# Side-chain choices in a minibinder for a winged helix-turn-helix regulator

The target is a bacterial winged helix-turn-helix transcriptional regulator.

Target sequence: MTDTTAPNAPSNGLSGGTNVGPRASWTFLTNHAHVLVCLAEEPDIRGRDIADRVGITERAAQAIIADLAAEGYITRTREGRRNRYEVHAAAPLRHELEHDTTVGELLVTLGRLAPLPPSTSR

Starting binder sequence: PLSHEQLINIVLTMQIDPDGRPPSYEELSYMRYDDLDRIIDRLMALEDEPDSDAEYAAVVADAKAIAEERRRAAAQ

Predicted structure:
Amino acid sequence: MTDTTAPNAPSNGLSGGTNVGPRASWTFLTNHAHVLVCLAEEPDIRGRDIADRVGITERAAQAIIADLAAEGYITRTREGRRNRYEVHAAAPLRHELEHDTTVGELLVTLGRLAPLPPSTSR
Amino acid sequence: PLSHEQLINIVLTMQIDPDGRPPSYEELSYMRYDDLDRIIDRLMALEDEPDSDAEYAAVVADAKAIAEERRRAAAQ
């Protein structure tokens, strides 16, 4: 019982709940990446549904959306009665170790975006 | 728990496309944490409501009124 539970993993993590017992303490991707996956798959998704899918509070989901918007990774608009999100696929990932990869390349690799014309990264 | 600045940024992001003058960062900065928290709850609830433009405008107006009252109190 010494593992620290990480806030960025859902209780039923997509990668976790397999044959290795509870792995809720960490995931390979942050919750910012998980939110990007949600927005790419369903551009008019509601904040509560993001929260449920990622396994975080609705307030935390809104904070992540605000981070992504402020850094130029998404644009939120209102179309009729729903928010709609545009994910900026050409934007490079933030960490120096990841900087040669774009958001679009990540999402294609995860099977959440149809292959489109290749980005300018390798 | 989120910081006061994070709550302000949530409100700013949720107000991206209003027709009027949305509250500014400075205006929102006068609001107390609990007031920002309640405004965010109202904005989140509106995601579930069809035809919510009038309610959205009312939430924005309430935020501005709270912010102005706090600014005025701080100037005394």
């Amino acid at each position: 019982m010494t593992d620290t539970t990480a806030p960025n993993a859902p209780s039923n993590g997509l990668s976790g709940g397999t044959n290795v017992g509870p792995r809720a303490s960490w995931t390979f991707l942050t919750n910012h990446a998980h939110v990007l996956v949600c927005l790419a798959e369903e551009p008019d998704i509601r904040g509560r549904d993001i929260a449920d899918r990622v396994g975080i509070t609705e307030r935390a989901a809104q904070a992540i959306i605000a981070d992504l918007a402020a850094e130029g990774y998404i644009t939120r608009t209102r179309e009729g009665r729903r928010n709609r999100y545009e994910v900026h696929a050409a934007a490079p990932l933030r960490h120096e170790l990841e900087h040669d990869t774009t958001v679009g390349e990540l999402l294609v690799t995860l099977g959440r975006l149809a292959p489109l014309p290749p980005s300018t990264s390798r | 728990p989120l910081s006061h600045e994070q709550l302000i940024n949530i409100v700013l992001t949720m107000q991206i496309d209003p027709d009027g003058r949305p509250p500014s960062y400075e205006e929102l900065s006068y609001m107390r944490y609990d007031d920002l928290d309640r405004i965010i709850d109202r904005l989140m609830a509106l995601e579930d409501e069809p035809d919510s433009d009038a309610e959205y405008a009312a939430v924005v107006a309430d935020a501005k009124a709270i912010a102005e009252e706090r600014r005025r109190a701080a100037a005394q």

All structures and binding effects described here are computed, and only experiments could confirm them.

## Contacts from binder helices 1, 3 and 4

The first variant changes Asp53 to Asn in binder helix 4. Calculations indicate that the substitution is neutral toward complex formation. Aspartate forms a salt bridge with target Arg78, and the uncharged amide replaces it with a hydrogen bond, suggesting that the charge contributes little. The starting design remains the running best.

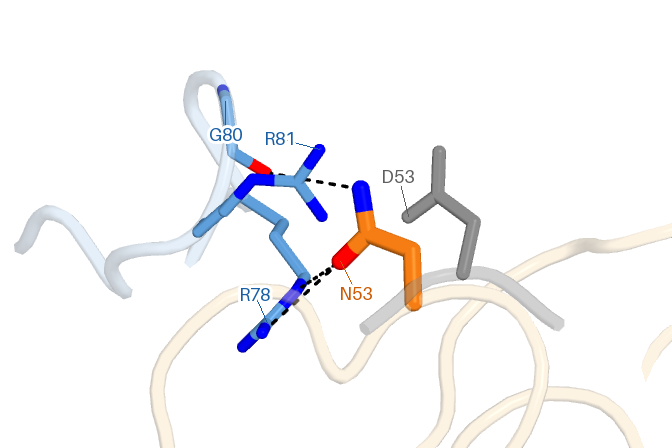
Binder Asp53 to Asn near target Arg78, Gly80 and Arg81, with the old side chain gray, the new one orange and target residues blue. Throughout, dashed lines are the polar contacts of just the one model drawn; the discussion ignores those that don't recur across predictions.

In binder helix 1, the Ile10 to Ala variant is impaired in predicted binding. Isoleucine rests against target Gln62 and Ala63, whereas alanine reaches only Gln62. Binder Ile40, Pro50 and Ser52 also lose contacts, so the larger hydrophobic side chain may help seat the whole binder. Ile10 stays.

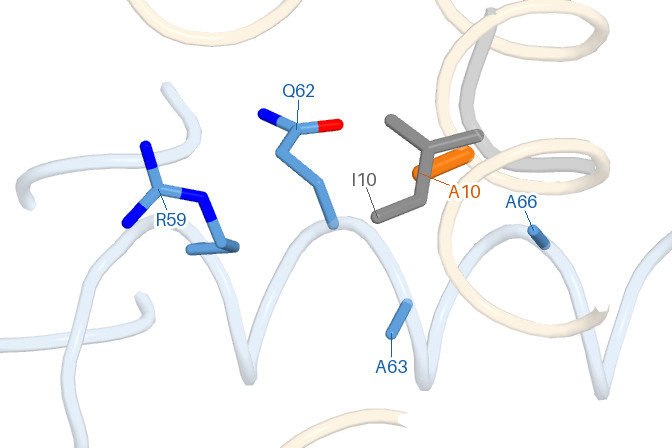
Binder Ile10 to Ala, with target Arg59, Gln62, Ala63 and Ala66.

The binder containing Asp53 to Glu is predicted to bind with unchanged tightness. The longer acid gives up the salt bridge to target Arg78 and finds no lasting partner, while binder Pro50 leaves target Arg81. The bridge again appears dispensable, and the substitution is not adopted.

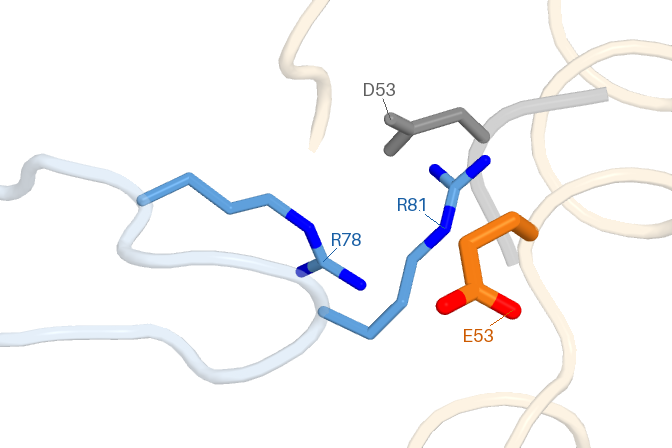
Binder Asp53 to Glu, with target Arg78 and Arg81.

Against the running best, Met44 to Tyr in binder helix 3 loses on computed affinity. Tyrosine keeps methionine's contacts with target Glu58 and Gln62 and adds packing and a hydrogen bond at the backbone of target Gly47. Elsewhere, binder Asp53 gains a salt bridge to target Arg81, but binder Met14 and Pro50 separate from target Gln62 and Arg81, respectively. Accommodating a rigid ring may cost more than the new contacts return, and Met44 is kept.

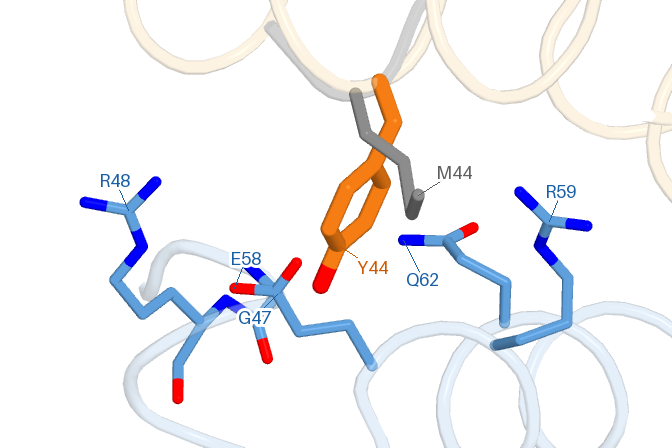
Binder Met44 to Tyr among target Gly47, Arg48, Glu58, Arg59 and Gln62.

## The target's strands and the adjoining helices

The next variant changes Ile16 to His in the loop after binder helix 1, and shows a predicted gain in affinity. Isoleucine lies against target Arg76, while histidine lies against target Arg78. A flat imidazole ring can stack with arginine's guanidinium group, which may explain the gain despite a lost backbone hydrogen bond between binder Asp37 and target Arg59. His16 is carried forward.

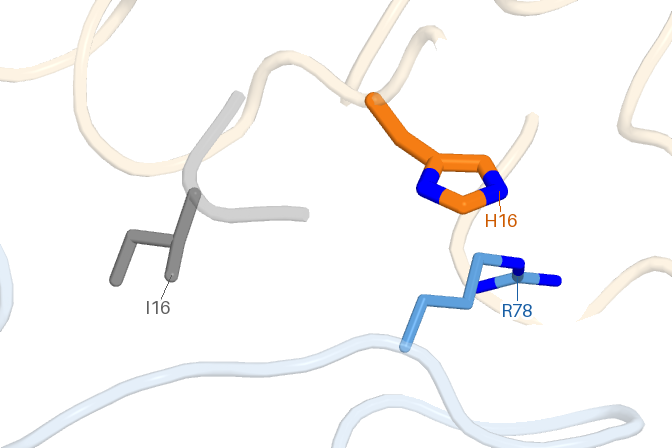
Binder Ile16 to His beside target Arg78, with the old binder laid onto the new pose.

For Glu47 to Trp in binder helix 3, calculations indicate that the substitution favors complex formation. Glutamate hydrogen-bonds to target Gly47, Gln62 and Asn83, but sits near the like charge of target Glu58. Tryptophan fits against target Gly47, Glu58, Ala61 and Gln62, hydrogen-bonds to target Tyr85, and makes backbone hydrogen bonds with target Arg78 and Asn83.

Binder Ile10 and Thr13 also gain contacts with target Ala66 and Ala69, respectively. Relief of charge repulsion and burial of the broad indole ring probably both contribute. Trp47 joins His16 in the running best.

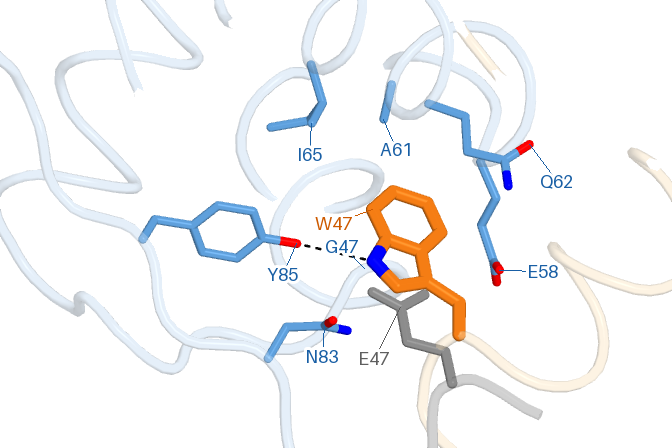
Binder Glu47 to Trp among target Gly47, Glu58, Ala61, Gln62, Ile65, Asn83 and Tyr85.

In modelled binding, the Tyr56 to Trp variant of binder helix 4 is severely impaired. Tyrosine both leans on target Arg78 and hydrogen-bonds to it, whereas tryptophan only grazes it. The new helix 1 contacts with target Ala66 and Ala69 also disappear. The larger ring, which lacks a hydroxyl, seems a poor match for this arginine, and Tyr56 stays.

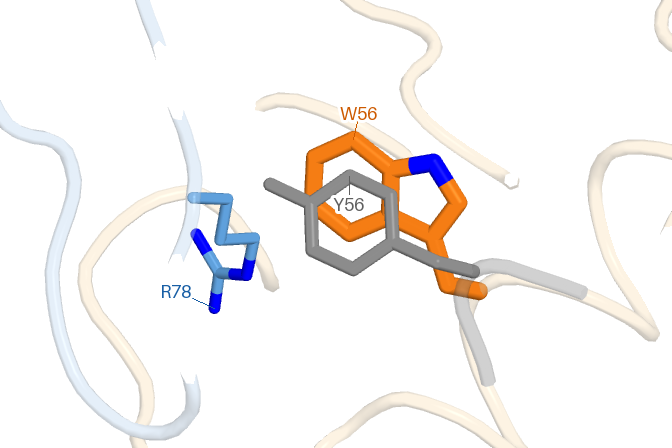
Binder Tyr56 to Trp beside target Arg78.

## The face of binder helix 1

The binder containing Asn9 to Met is predicted to bind far more loosely. Either residue only brushes target Ala66 and Ala70, so local contacts do not explain the result. Farther away, binder Trp47 trades packing against target Gly47 and Glu58 for Asn83, which may signal a shifted pose. Asn9 is retained.

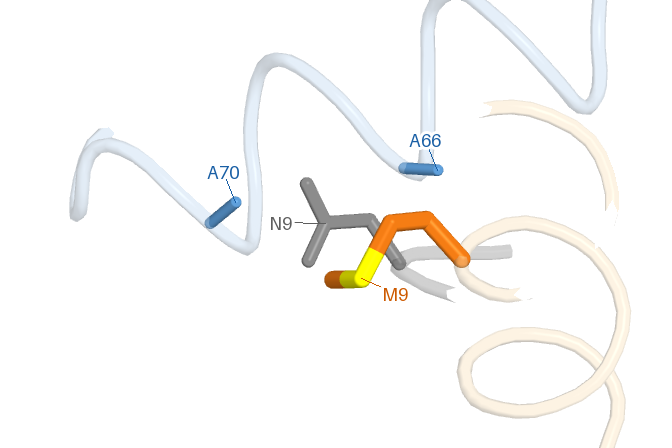
Binder Asn9 to Met, with target Ala66 and Ala70.

Against the running best, binder Thr13 to Tyr loses heavily on predicted affinity. Threonine touches target Ile65, Ala66 and Ala69 and makes a backbone hydrogen bond with target Arg76. Tyrosine preserves all this and adds packing against that arginine. However, binder Ile10 leaves target Ala66, and binder Trp47 leaves target Gly47 and Glu58. The bulky ring plausibly displaces other parts of the interface, so Thr13 stays.

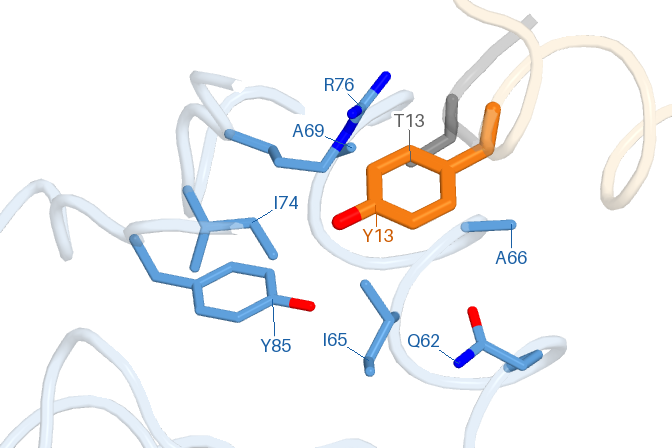
Binder Thr13 to Tyr among target Gln62, Ile65, Ala66, Ala69, Ile74, Arg76 and Tyr85.

Binder Met14 to Ala, assessed against the target, gives a computed gain in affinity. Methionine contacts target Gln62 and Arg76, and alanine keeps only Gln62. Binder Thr13 loses target Ala69, but binder Trp47 now reaches target Ile65. A small, helix-favoring residue may leave the tryptophan more room to settle. Ala14 is carried forward with His16 and Trp47.

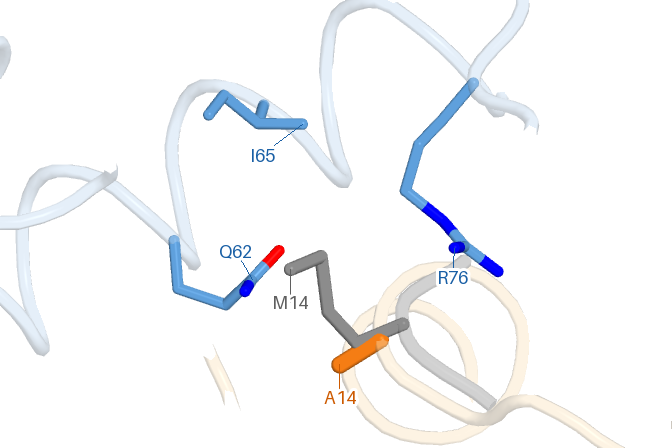
Binder Met14 to Ala, with target Gln62, Ile65 and Arg76.

## Around target Arg78 and Ala66

Binder Tyr56 to Trp is now tried alongside Ala14, and calculations indicate that it strongly disfavors complex formation. This time tryptophan does rest against target Arg78, but tyrosine's hydrogen bond is still missing. That bond is lost in both backgrounds, which suggests that aromatic packing alone is insufficient here. Tyr56 is kept.

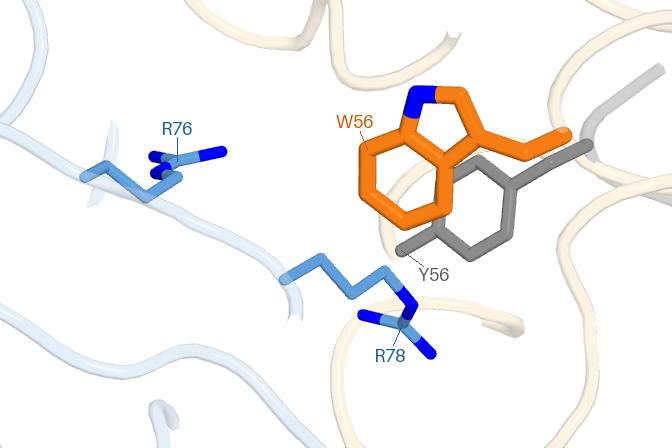
Binder Tyr56 to Trp, with target Arg76 and Arg78.

With Ala14 present, predicted binding of the binder's Thr13 to Tyr variant is greatly impaired. Tyrosine keeps target Ala66 and the backbone bond to target Arg76, but exchanges target Ile65 for Ala69 and Ala70. Binder Ile10 slips from target Ala66 to Gln62, binder Ala14 loses its contact, and binder Gln15 loses its backbone bond to target Arg76. A smaller neighbor apparently does not make room for the ring, and Thr13 remains.

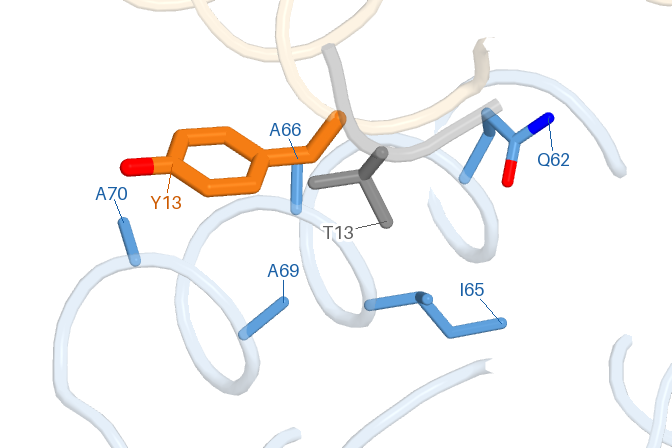
Binder Thr13 to Tyr among target Gln62, Ile65, Ala66, Ala69 and Ala70.

The sequence containing Ser52 to Gly, in the loop before binder helix 4, is expected to bind much more loosely. Serine hydrogen-bonds to target Arg78, while glycine makes no lasting contact. Binder Tyr56 also loses its hydrogen bond to that arginine, although binder Pro18 gains contact with it. Serine may organize this polar cluster in a way that flexible glycine cannot, and it is retained.

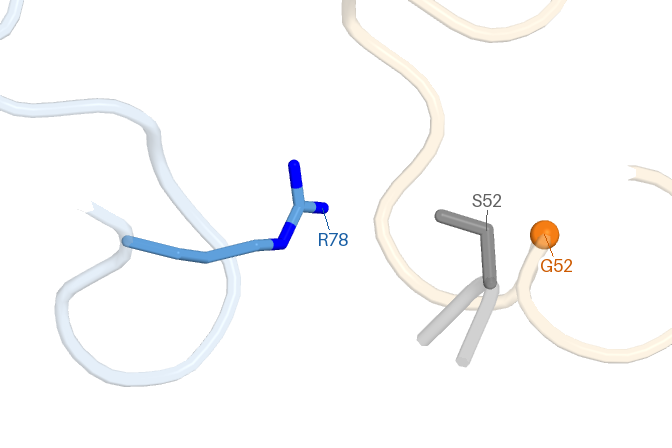
Binder Ser52 to Gly beside target Arg78.

Compared with the running best, binder His16 to Asn loses by a wide margin on modelled affinity. Both residues contact target Arg78. Elsewhere, binder Asp51 gains target Arg81 and binder Ile10 loses target Ala66. These changes hardly explain so large a drop, though histidine's advantage over both isoleucine and asparagine fits a preference for its aromatic ring. His16 stays.

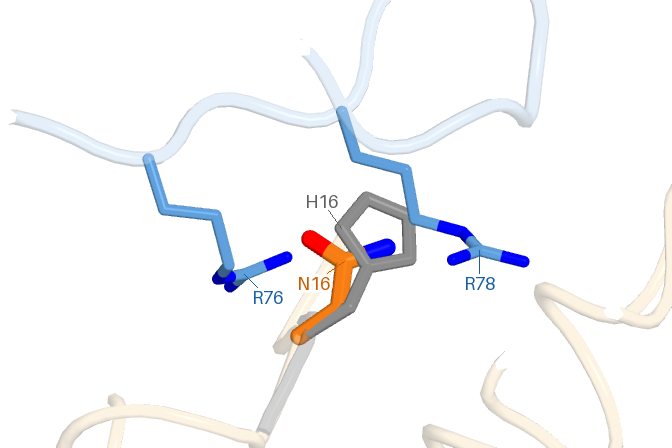
Binder His16 to Asn, with target Arg76 and Arg78.

## The junction of binder helices 3 and 4

Binder Asp53 to Glu, evaluated in the current background, gives no appreciable change in predicted affinity. Aspartate now has no stable target partner, and glutamate only skims target Gly80. This agrees with the position's earlier indifference to substitution, and Asp53 is left in place.

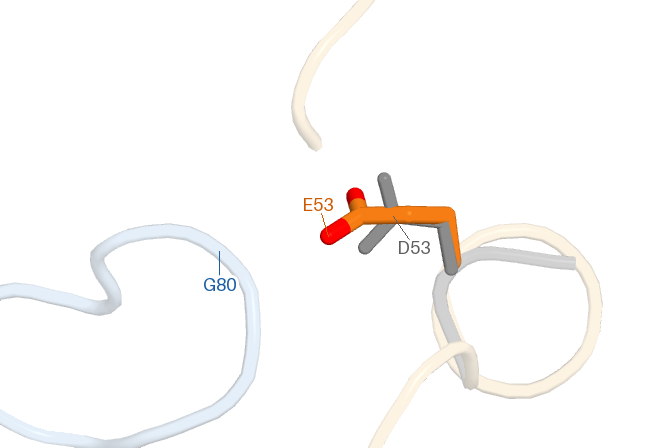
Binder Asp53 to Glu near target Gly80.

Changing binder Trp47 to Glu restores the starting residue, and calculations indicate that this greatly disfavors complex formation. Glutamate touches target Arg46 and hydrogen-bonds to the backbone of target Gly47. Gone are tryptophan's packing against target Glu58, Ala61, Gln62 and Ile65 and its bonds to target Asn83 and Tyr85. Contacts along binder helix 1 rearrange too, supporting the inference that Trp47 anchors the interface. It is kept.

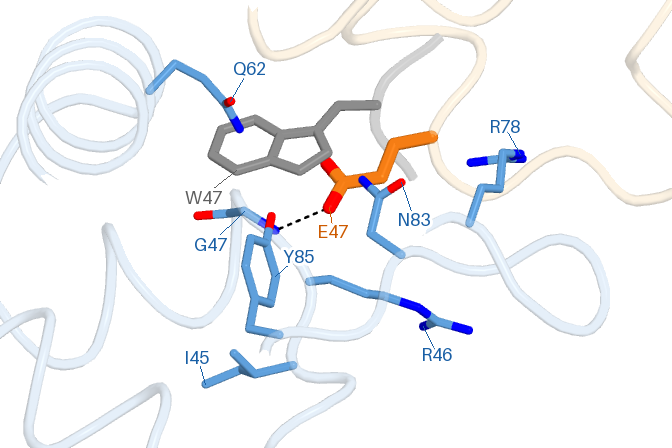
Binder Trp47 to Glu among target Ile45, Arg46, Gly47, Gln62, Arg78, Asn83 and Tyr85.

The binder containing the loop substitution Asp51 to Glu is predicted to bind about as tightly as the running best. Aspartate makes only glancing contact with target Arg81, and glutamate holds no persistent contact, so this position appears peripheral. Asp51 stays.

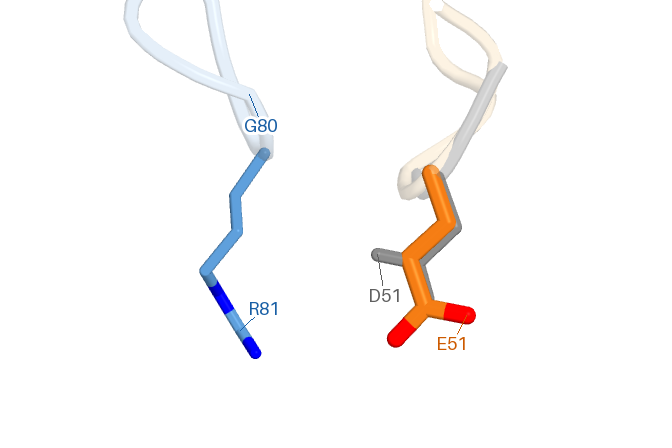
Binder Asp51 to Glu, with target Gly80 and Arg81.

## The whole interface

The best design overall combines Met14 to Ala, Ile16 to His and Glu47 to Trp. It is predicted to bind far better than the starting design, and its interface is modelled with confidence.

Final binder sequence: PLSHEQLINIVLTAQHDPDGRPPSYEELSYMRYDDLDRIIDRLMALWDEPDSDAEYAAVVADAKAIAEERRRAAAQ

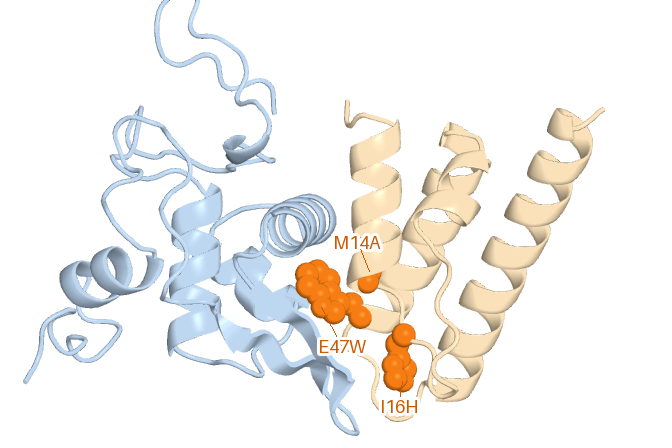
The final complex, with the target pale blue, the binder pale orange and side chains that differ from the start as orange spheres.

The predictions favor tryptophan at binder position 47, where it covers the target helix from Glu58 to Ile65 and hydrogen-bonds to target Tyr85. Around target Arg78, they favor histidine's ring at binder position 16 and the hydroxyl-bearing side chains of binder Ser52 and Tyr56. Binder helix 1 fares best with hydrophobic Ile10, compact Thr13 and small Ala14, and helix 3 with flexible Met44. Binder Asp37 and Asp41 form salt bridges with target Arg59, although no variant tests their importance. Binder positions 51 and 53 tolerate the conservative substitutions tried.

On the binder, the predictions argue against glutamate at 47, tyrosine at 13 or 44, tryptophan at 56 and methionine at 9. They also disfavor trimming Ile10 to alanine, His16 to asparagine or Ser52 to glycine. Extra local contacts do not ensure better predicted binding: the favored side chains fit their own sites while leaving Trp47, helix 1 and the cluster around target Arg78 engaged.